The target is the glycosyltransferase 28 domain-containing protein from the Vibrio harveyi group.

Target sequence: MIRCFVTVGTSSFDSLVRAIEAIQVDGLEFFIQYGFSSVKPQRHNSAEWVADLSARIKEYDLVVCHAGAGTVYSTLELGLPMVVVPNTERVDLHQLELAKYIFDNGYSEVVFNIHELEHAILKVANQTGTYQKYKKEEFFVMPEIVSIIEQREIE

Starting binder sequence: MKFSLVELDRLAYEMGPFYAPVKDKLNKLRNEPLPDEEVKEINKEYRKSLRKFAKSLAKENGVDYDPNDPETVKKAKKVVYKYFGIEDAQ

Backbone model:
Amino acid sequence: MIRCFVTVGTSSFDSLVRAIEAIQVDGLEFFIQYGFSSVKPQRHNSAEWVADLSARIKEYDLVVCHAGAGTVYSTLELGLPMVVVPNTERVDLHQLELAKYIFDNGYSEVVFNIHELEHAILKVANQTGTYQKYKKEEFFVMPEIVSIIEQREIE
Amino acid sequence: MKFSLVELDRLAYEMGPFYAPVKDKLNKLRNEPLPDEEVKEINKEYRKSLRKFAKSLAKENGVDYDPNDPETVKKAKKVVYKYFGIEDAQ
Repeated sequence: MIRCFVTVGTSSFDSLVRAIEAIQVDGLEFFIQYGFSSVKPQRHNSAEWVADLSARIKEYDLVVCHAGAGTVYSTLELGLPMVVVPNTERVDLHQLELAKYIFDNGYSEVVFNIHELEHAILKVANQTGTYQKYKKEEFFVMPEIVSIIEQREIE
Repeated sequence: MKFSLVELDRLAYEMGPFYAPVKDKLNKLRNEPLPDEEVKEINKEYRKSLRKFAKSLAKENGVDYDPNDPETVKKAKKVVYKYFGIEDAQ
């Protein structure tokens, strides 16, 4: 049994919730954190919100998540298998840029077409994909933070 | 200085509440040309937020950072490296 945590963060992402609800694969179990989505899951355990997302997702084998920075980076830092699905249901296509970055760096599966979601989940669950390790130490601002600590700053 | 959306997302993730005071200003800087004086002021506020973030991170790890105390500076740098590097670097 592969336990999958599904999260849309603080957004509405009805197409993702519907796509998960349509998956009927023996050996997959879902928990759906559906946020402001209008579709309330009927087949799987769910909650509108969860406290301490990072602690909660450690209980699972795989994360399916919107392309929100908080969710994506916390999952990467934990080293959990991940499927990223950018939320494009809003006028702002902000999540698409993060999803493209994750895809280009090969950190996880990224699903740009929701109809490919089941296949992507199975690929990650069956460990048939190859992904790059995310390196937190490469945060571009770290040298600047160290420099600030070393300086006797200003007023 | 000008950040991409991906870079702003990463700043928001790492800095947490310390990003909020500069969020709108950094987005403005990204989205439109601004007078040099306004750019300098935004950079000043951004660096102030980074210092607050670093001080908070140090305090959470038992270091009462004082820029005039070299021992606390040394300890605070180690905290920052650990936060961004291998979890158990001791």

All structures and binding changes described here are predictions of a computational model, not experimental observations.

## Mutant 1: Tyr65→Trp and Pro67→Tyr

In a binder loop, Tyr65 rests against the target's Ile149 and hydrogen-bonds to its backbone, while Pro67 grazes Gln151 and Arg152. The prediction for Tyr65→Trp with Pro67→Tyr is essentially flat binding, so the starting design remains the reference. Trp65 keeps the Ile149 contact without the bond. Tyr67 lies against Gln151 and Arg152 and bonds to the Ile148 backbone, which the binder's Arg51 releases. These exchanges may cancel.

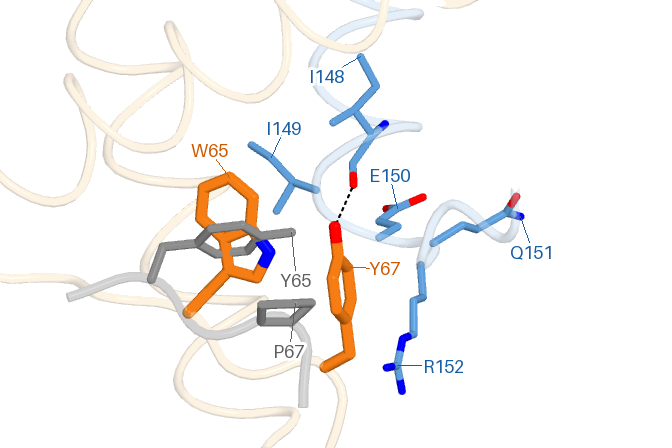
Tyr65→Trp and Pro67→Tyr beside target residues Ile148 to Arg152, with old side chains in gray, new ones in orange and the target's residues in blue. In every panel, a dashed line is a polar contact in that particular model; the text counts only contacts that most of the models share.

## Mutant 2: Thr72→Ser

Thr72, in the binder's fourth helix, has no lasting contact with the target. With Thr72→Ser, the modelled complex seems about as tightly bound, and the reference stands. Serine makes no steady contact either, which probably explains the indifference, although the binder's Arg51 loses its salt bridge to the target's Glu153.

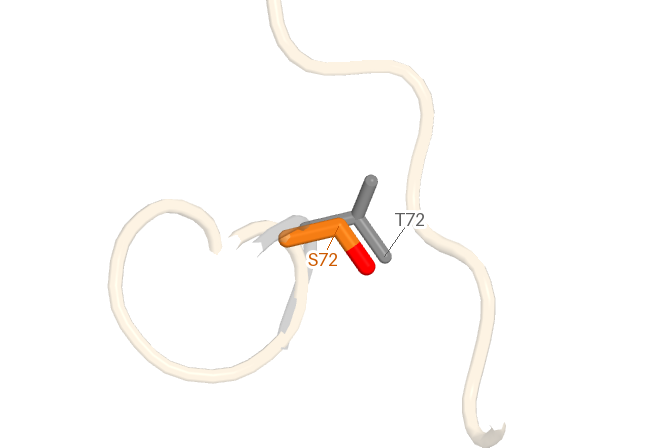
Thr72→Ser, with no target residue near enough to be drawn.

## Mutant 3: Asp9→Ala and Tyr83→Lys

Asp9, in the binder's first helix, touches the target's Ala69 and hydrogen-bonds to His94; Tyr83, in the fourth, leans on Lys136. With Asp9→Ala and Tyr83→Lys introduced, predicted affinity rises, and this mutant becomes the reference. Ala9 meets the target's Leu98, while Lys83 has no steady partner. The binder's Asn27 now bonds to His94, and its Arg10 exchanges a bond to Tyr134 for one to the Glu137 backbone. Alanine may spare the cost of partly burying a charge, but the two mutations cannot be separated.

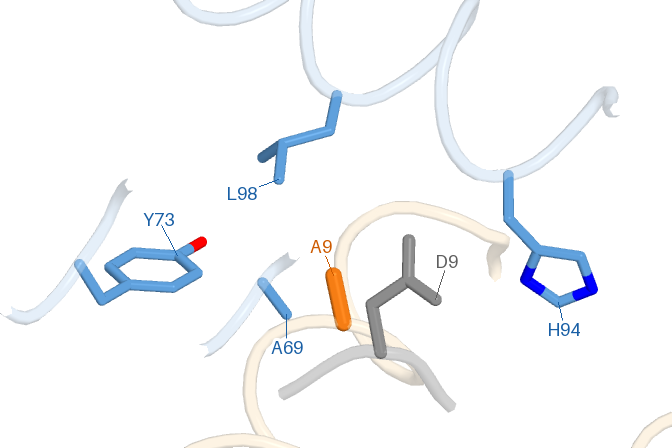
Asp9→Ala near the target's Ala69, Tyr73, His94 and Leu98.

## Mutant 4: Glu14→Lys

The binder's Glu14, in the first helix, touches Phe139 and sits between opposite target charges, forming a salt bridge with Lys136 while lying close to Glu77. Once Glu14→Lys is in the sequence, affinity is expected to be much lower, and the mutation is discarded. Lys14 keeps Phe139 and reverses the arrangement, pairing with Glu77 and facing the like charge of Lys136. The pairing with Lys136 appears to be the more valuable one.

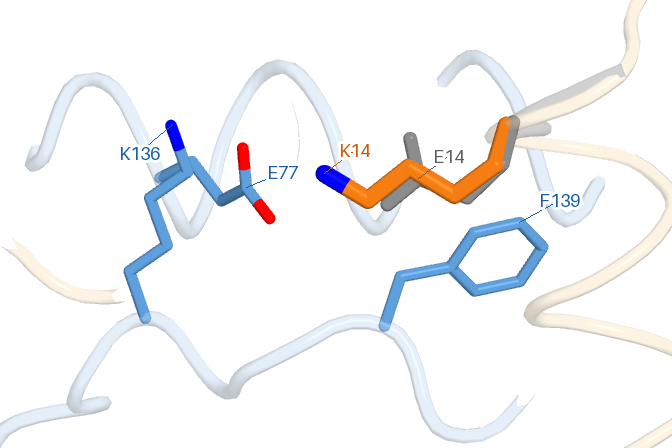
Glu14→Lys among the target's Glu77, Lys136 and Phe139.

## Mutant 5: Ala9→Glu and Tyr65→Phe

The binder's Ala9 touches the target's Leu98, and Tyr65 bonds to the Ile149 backbone. For Ala9→Glu with Tyr65→Phe, computed binding is sharply down, so neither is kept. Glu9 gives up Leu98 for a hydrogen bond to His94, Phe65 lacks the hydroxyl needed for its bond, and the binder's Glu14 loses its bridge to Lys136. Since mutant 1 tolerates losing the Tyr65 bond, albeit with a replacement nearby, the returning acid at position 9 is the likelier cause.

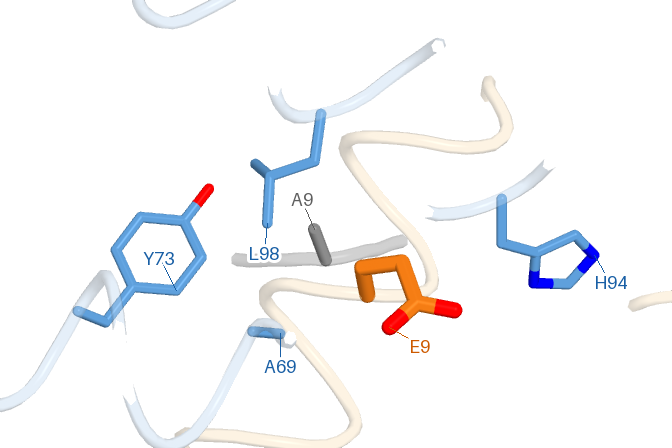
Ala9→Glu near the target's Ala69, Tyr73, His94 and Leu98.

## Mutant 6: Leu8→Val and Ala9→Leu

In the binder's first helix, Leu8 only brushes the target's His94, and Ala9 meets Leu98. With Leu8→Val and Ala9→Leu, the modelled complex seems far more loosely bound, and both are dropped. Val8 has no steady contact, Leu9 still touches Leu98, and the binder's Asn27 loses its bond to His94. Leucine may crowd this site, though valine's weaker preference for helices could also contribute.

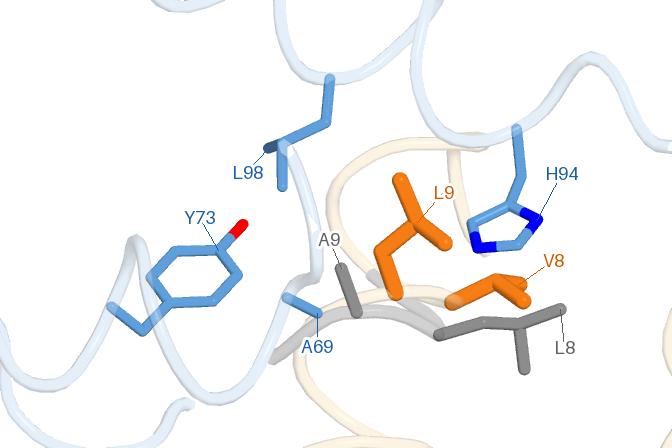
Leu8→Val and Ala9→Leu near the target's Ala69, Tyr73, His94 and Leu98.

## Mutant 7: Arg47→Met and Arg51→Tyr

Both arginines project from the binder's third helix onto the target's Ile148. Arg47 forms a salt bridge with Glu144, while Arg51 touches Glu153 and bonds to the backbone of Ile148 and Gln151. With Arg47→Met and Arg51→Tyr introduced, predicted affinity holds roughly steady, leaving the reference unchanged. The polar bonds disappear, but both replacements cover Ile148, and Tyr51 reaches Ile154. Nonpolar contact seems able to compensate here.

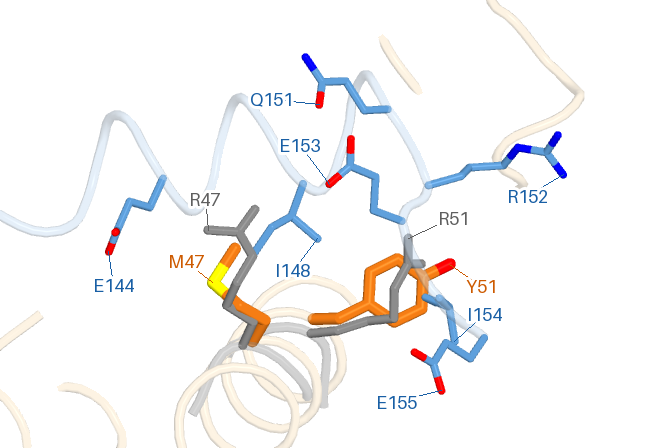
Arg47→Met and Arg51→Tyr beside the target's Glu144, Ile148 and Gln151 to Glu155.

## Mutant 8: Leu11→Ala

Leu11, in the binder's first helix, lies against the target's Phe139 and Val141. Once Leu11→Ala is in the sequence, expected affinity is nearly unchanged, and the reference keeps leucine. Ala11 retains only Phe139. That so short a side chain suffices suggests that leucine draws little from this hydrophobic patch.

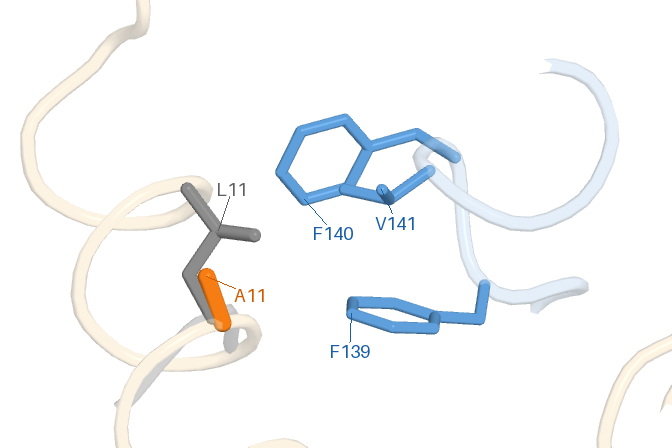
Leu11→Ala facing the target's Phe139, Phe140 and Val141.

## Mutant 9: Phe3→Val and Val80→Phe

Phe3, in the binder's opening loop, touches the target's Phe140; Val80, in the fourth helix, sits against Ile145 and Ile149. The prediction for Phe3→Val with Val80→Phe is a steep fall in binding, and the pair is discarded. Val3 still touches Phe140 and Phe80 adds Met142, but the binder's Ala54 and Ala76 lose Ile149, and its Arg10 loses Phe140. The new ring may wedge the helices apart, while valine probably covers Phe140 less well.

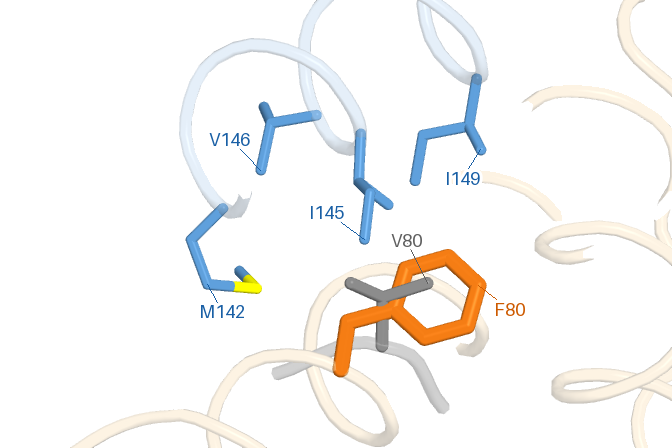
Val80→Phe against the target's Met142, Ile145, Val146 and Ile149.

## Mutant 10: Leu11→Met

The binder's Leu11 contacts the target's Phe139 and Val141 in the reference. With Leu11→Met, the modelled complex seems more tightly bound, and this mutant becomes the reference. Met11 holds both partners and adds Phe140, while the binder's Met15 gains Phe139. A long, flexible side chain plausibly fits this patch better than either leucine or alanine.

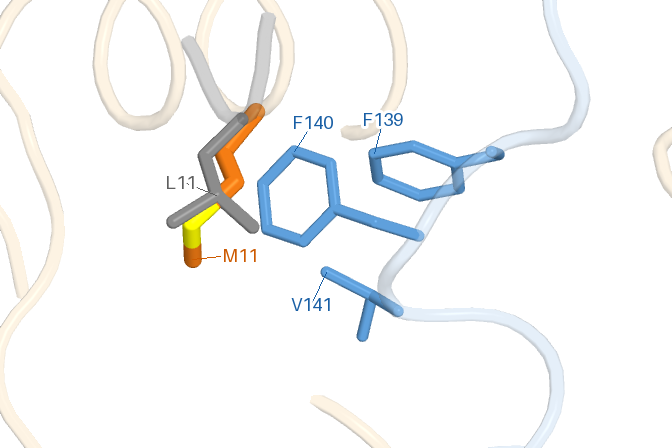
Leu11→Met facing the target's Phe139, Phe140 and Val141.

## Mutant 11: Phe84→Leu and Ile86→Gly

Phe84, in the binder's fourth helix, touches the target's Phe139 and Met142 and shares a backbone hydrogen bond with Phe139. Ile86, in the following loop, has no steady contact. With Phe84→Leu and Ile86→Gly introduced, predicted affinity rises, and both enter the reference. Leu84 preserves those interactions, and Gly86 skims Lys136 to Glu138. The binder's Glu87 now touches Lys135 and pairs backbones with Lys136, while its Asp88 forms a salt bridge with Lys135. Glycine's flexibility may let the tail settle along this loop, although neither mutation is tested alone.

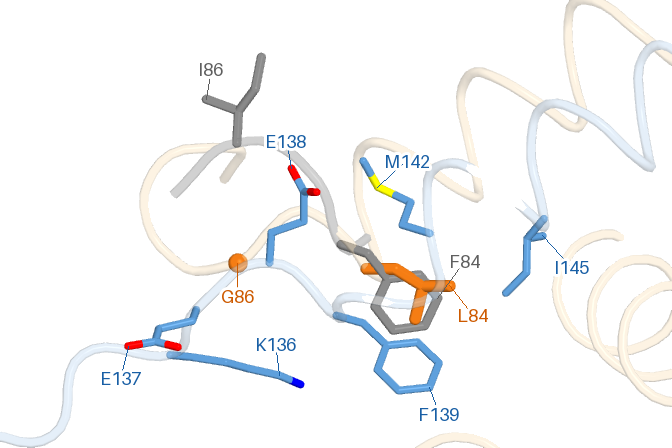
Phe84→Leu and Ile86→Gly beside the target's Lys136 to Phe139, Met142 and Ile145.

## Mutant 12: Ala9→Leu and Met11→Trp

The binder's Ala9 touches the target's Leu98, and Met11 spans Phe139, Phe140 and Val141. Once Ala9→Leu and Met11→Trp are in the sequence, affinity is expected to be far lower, so the reference stands. Trp11 keeps the same partners, but Leu9 shifts to Ala69, and the binder loses the bonds from Asn27 to His94 and from Asp88 to Lys135. The echo of mutant 6 points to crowding at position 9, leaving tryptophan's own effect uncertain.

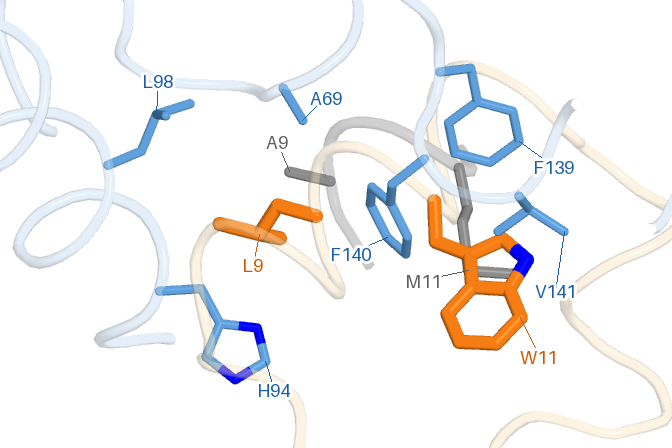
Ala9→Leu and Met11→Trp with the target's Ala69, His94, Leu98 and Phe139 to Val141.

## Mutant 13: Val6→Tyr and Arg51→Met

Val6, in the binder's first helix, touches the target's Tyr101. Arg51 lies on Ile148, bonds to its backbone and forms a salt bridge with Glu153. For Val6→Tyr with Arg51→Met, computed binding is strongly down, and neither is retained. Tyr6 gains no partner, Met51 keeps only Ile148, and the binder's Ala9 loses Leu98. Because mutant 7 tolerates replacing Arg51, bulk at position 6 is the more plausible cause, though methionine may compensate less well than tyrosine at 51.

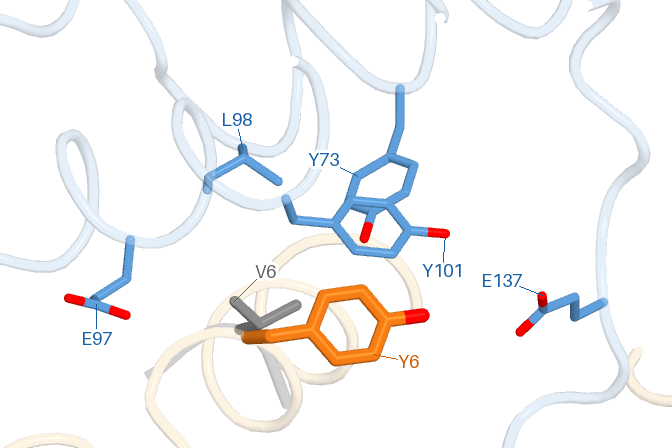
Val6→Tyr near the target's Tyr73, Glu97, Leu98, Tyr101 and Glu137.

## Mutant 14: Val6→Met and Ala9→Met

The binder's Val6 and Ala9 meet Tyr101 and Leu98, respectively, on the same target helix. With Val6→Met and Ala9→Met, the modelled complex seems more loosely bound, and the mutant is set aside. Met6 adds Glu97 and Leu98, and Met9 adds Ala69 and His94, yet the binder's Asn27 again loses its bond to His94. The extra contacts may reflect crowding more than improved fit.

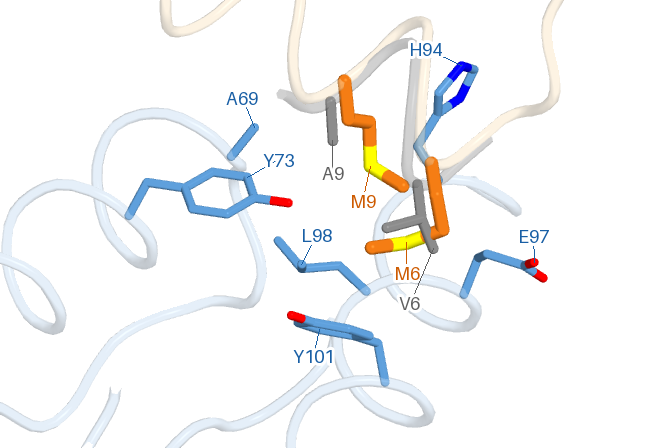
Val6→Met and Ala9→Met near the target's Ala69, His94, Glu97, Leu98 and Tyr101.

## Mutant 15: Arg10→His and Leu50→Phe

The binder's Arg10 lies against the target's Tyr73, Phe139 and Phe140 and bonds to the Glu137 backbone, close to the like charge of Lys136. Leu50, in the third helix, sits among Val141, Glu144, Ile145 and Ile148. With Arg10→His and Leu50→Phe introduced, predicted affinity falls steeply, and both are dropped. His10 keeps the aromatic neighbours but loses the bond. Phe50 retains leucine's partners, while the binder's Met11 loses Val141. Histidine's shorter reach, phenylalanine's bulk or both could be responsible.

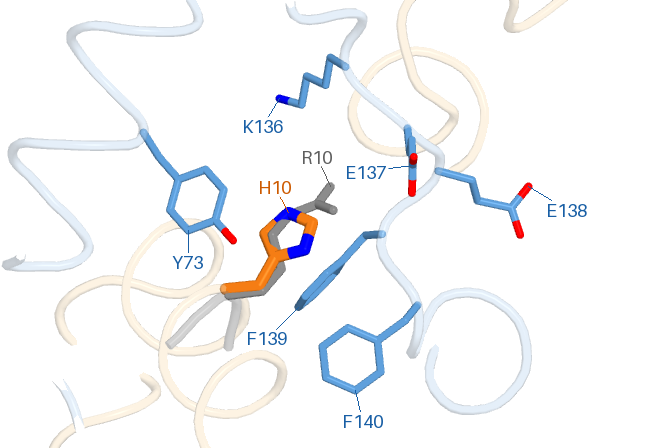
Arg10→His beside the target's Tyr73 and Lys136 to Phe140.

## Mutant 16: Glu7→Asp

Glu7, in the binder's first helix, rests against the target's Phe140. Once Glu7→Asp is in the sequence, expected affinity is about the same, and the reference keeps glutamate. Asp7 preserves the contact. Neither acid forms a salt bridge with the target, which may be why the length matters little.

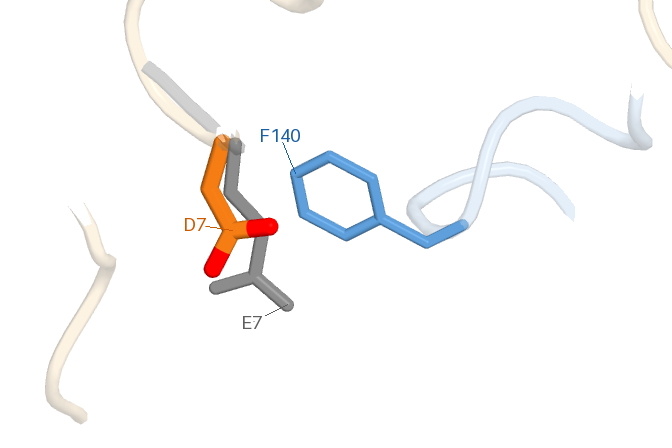
Glu7→Asp beside the target's Phe140.

## Mutant 17: Glu14→Leu and Pro67→Val

The binder's Glu14 touches the target's Phe139 and pairs with Lys136 near Glu77, while Pro67 grazes Gln151 to Glu153. The prediction for Glu14→Leu with Pro67→Val is weaker binding, so neither is adopted. Leu14 keeps Phe139 and Val67 touches Gln151, but the binder's Arg10 loses Phe140 and its Met11 loses Val141. As in mutant 4, the salt bridge to Lys136 is gone, and relief from Glu77's repulsion apparently does not repay it. Replacing proline may also contribute.

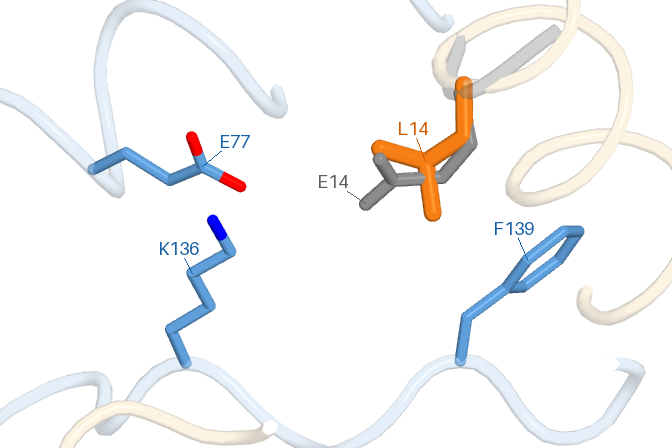
Glu14→Leu among the target's Glu77, Lys136 and Phe139.

## The final design and what the target favors

The best design is mutant 11, which carries Asp9→Ala, Leu11→Met, Tyr83→Lys, Phe84→Leu and Ile86→Gly. It is predicted to bind far better than the starting design, and its interface is modelled with confidence.

Final binder sequence: MKFSLVELARMAYEMGPFYAPVKDKLNKLRNEPLPDEEVKEINKEYRKSLRKFAKSLAKENGVDYDPNDPETVKKAKKVVYKKLGGEDAQ

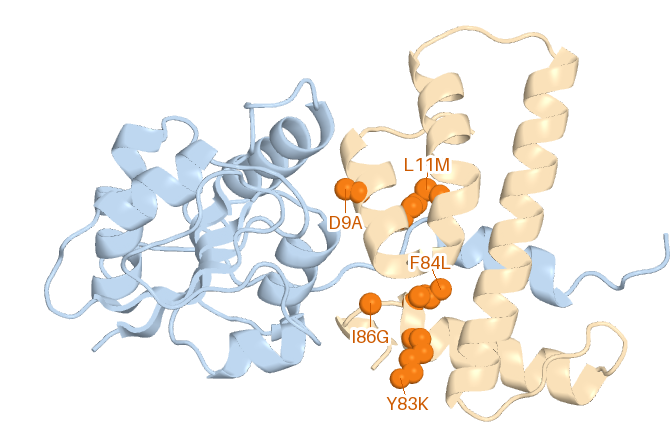
The final complex, with the target in pale blue, the binder in pale orange and side chains that differ from the start as orange spheres.

The predictions favor nonpolar side chains of moderate size along the target's hydrophobic stretch from Phe139 to Ile149. Methionine at binder position 11 is the only gain isolated by a single mutation, and Leu50, Val80 and Leu84 cover the adjoining surface. Mutants placing phenylalanine at 50 or 80 fare much worse, although each carries another change. Opposite the target's Leu98 and Tyr101, small residues are favored, with valine at binder position 6 and alanine at 9.

Polar interactions appear most useful along the target loop from Lys135 to Glu137. There the predictions favor an acid at binder position 14 for Lys136, arginine at 10 for the Glu137 backbone, and a flexible tail that brings Glu87 and Asp88 alongside Lys136 and Lys135. Binder positions 7, 47, 51, 65, 67 and 72 each tolerate at least one substitution. The changes to avoid, on this computed evidence, are a positive charge at 14, an acid or a larger side chain at 9, and added bulk where the helices already fit closely.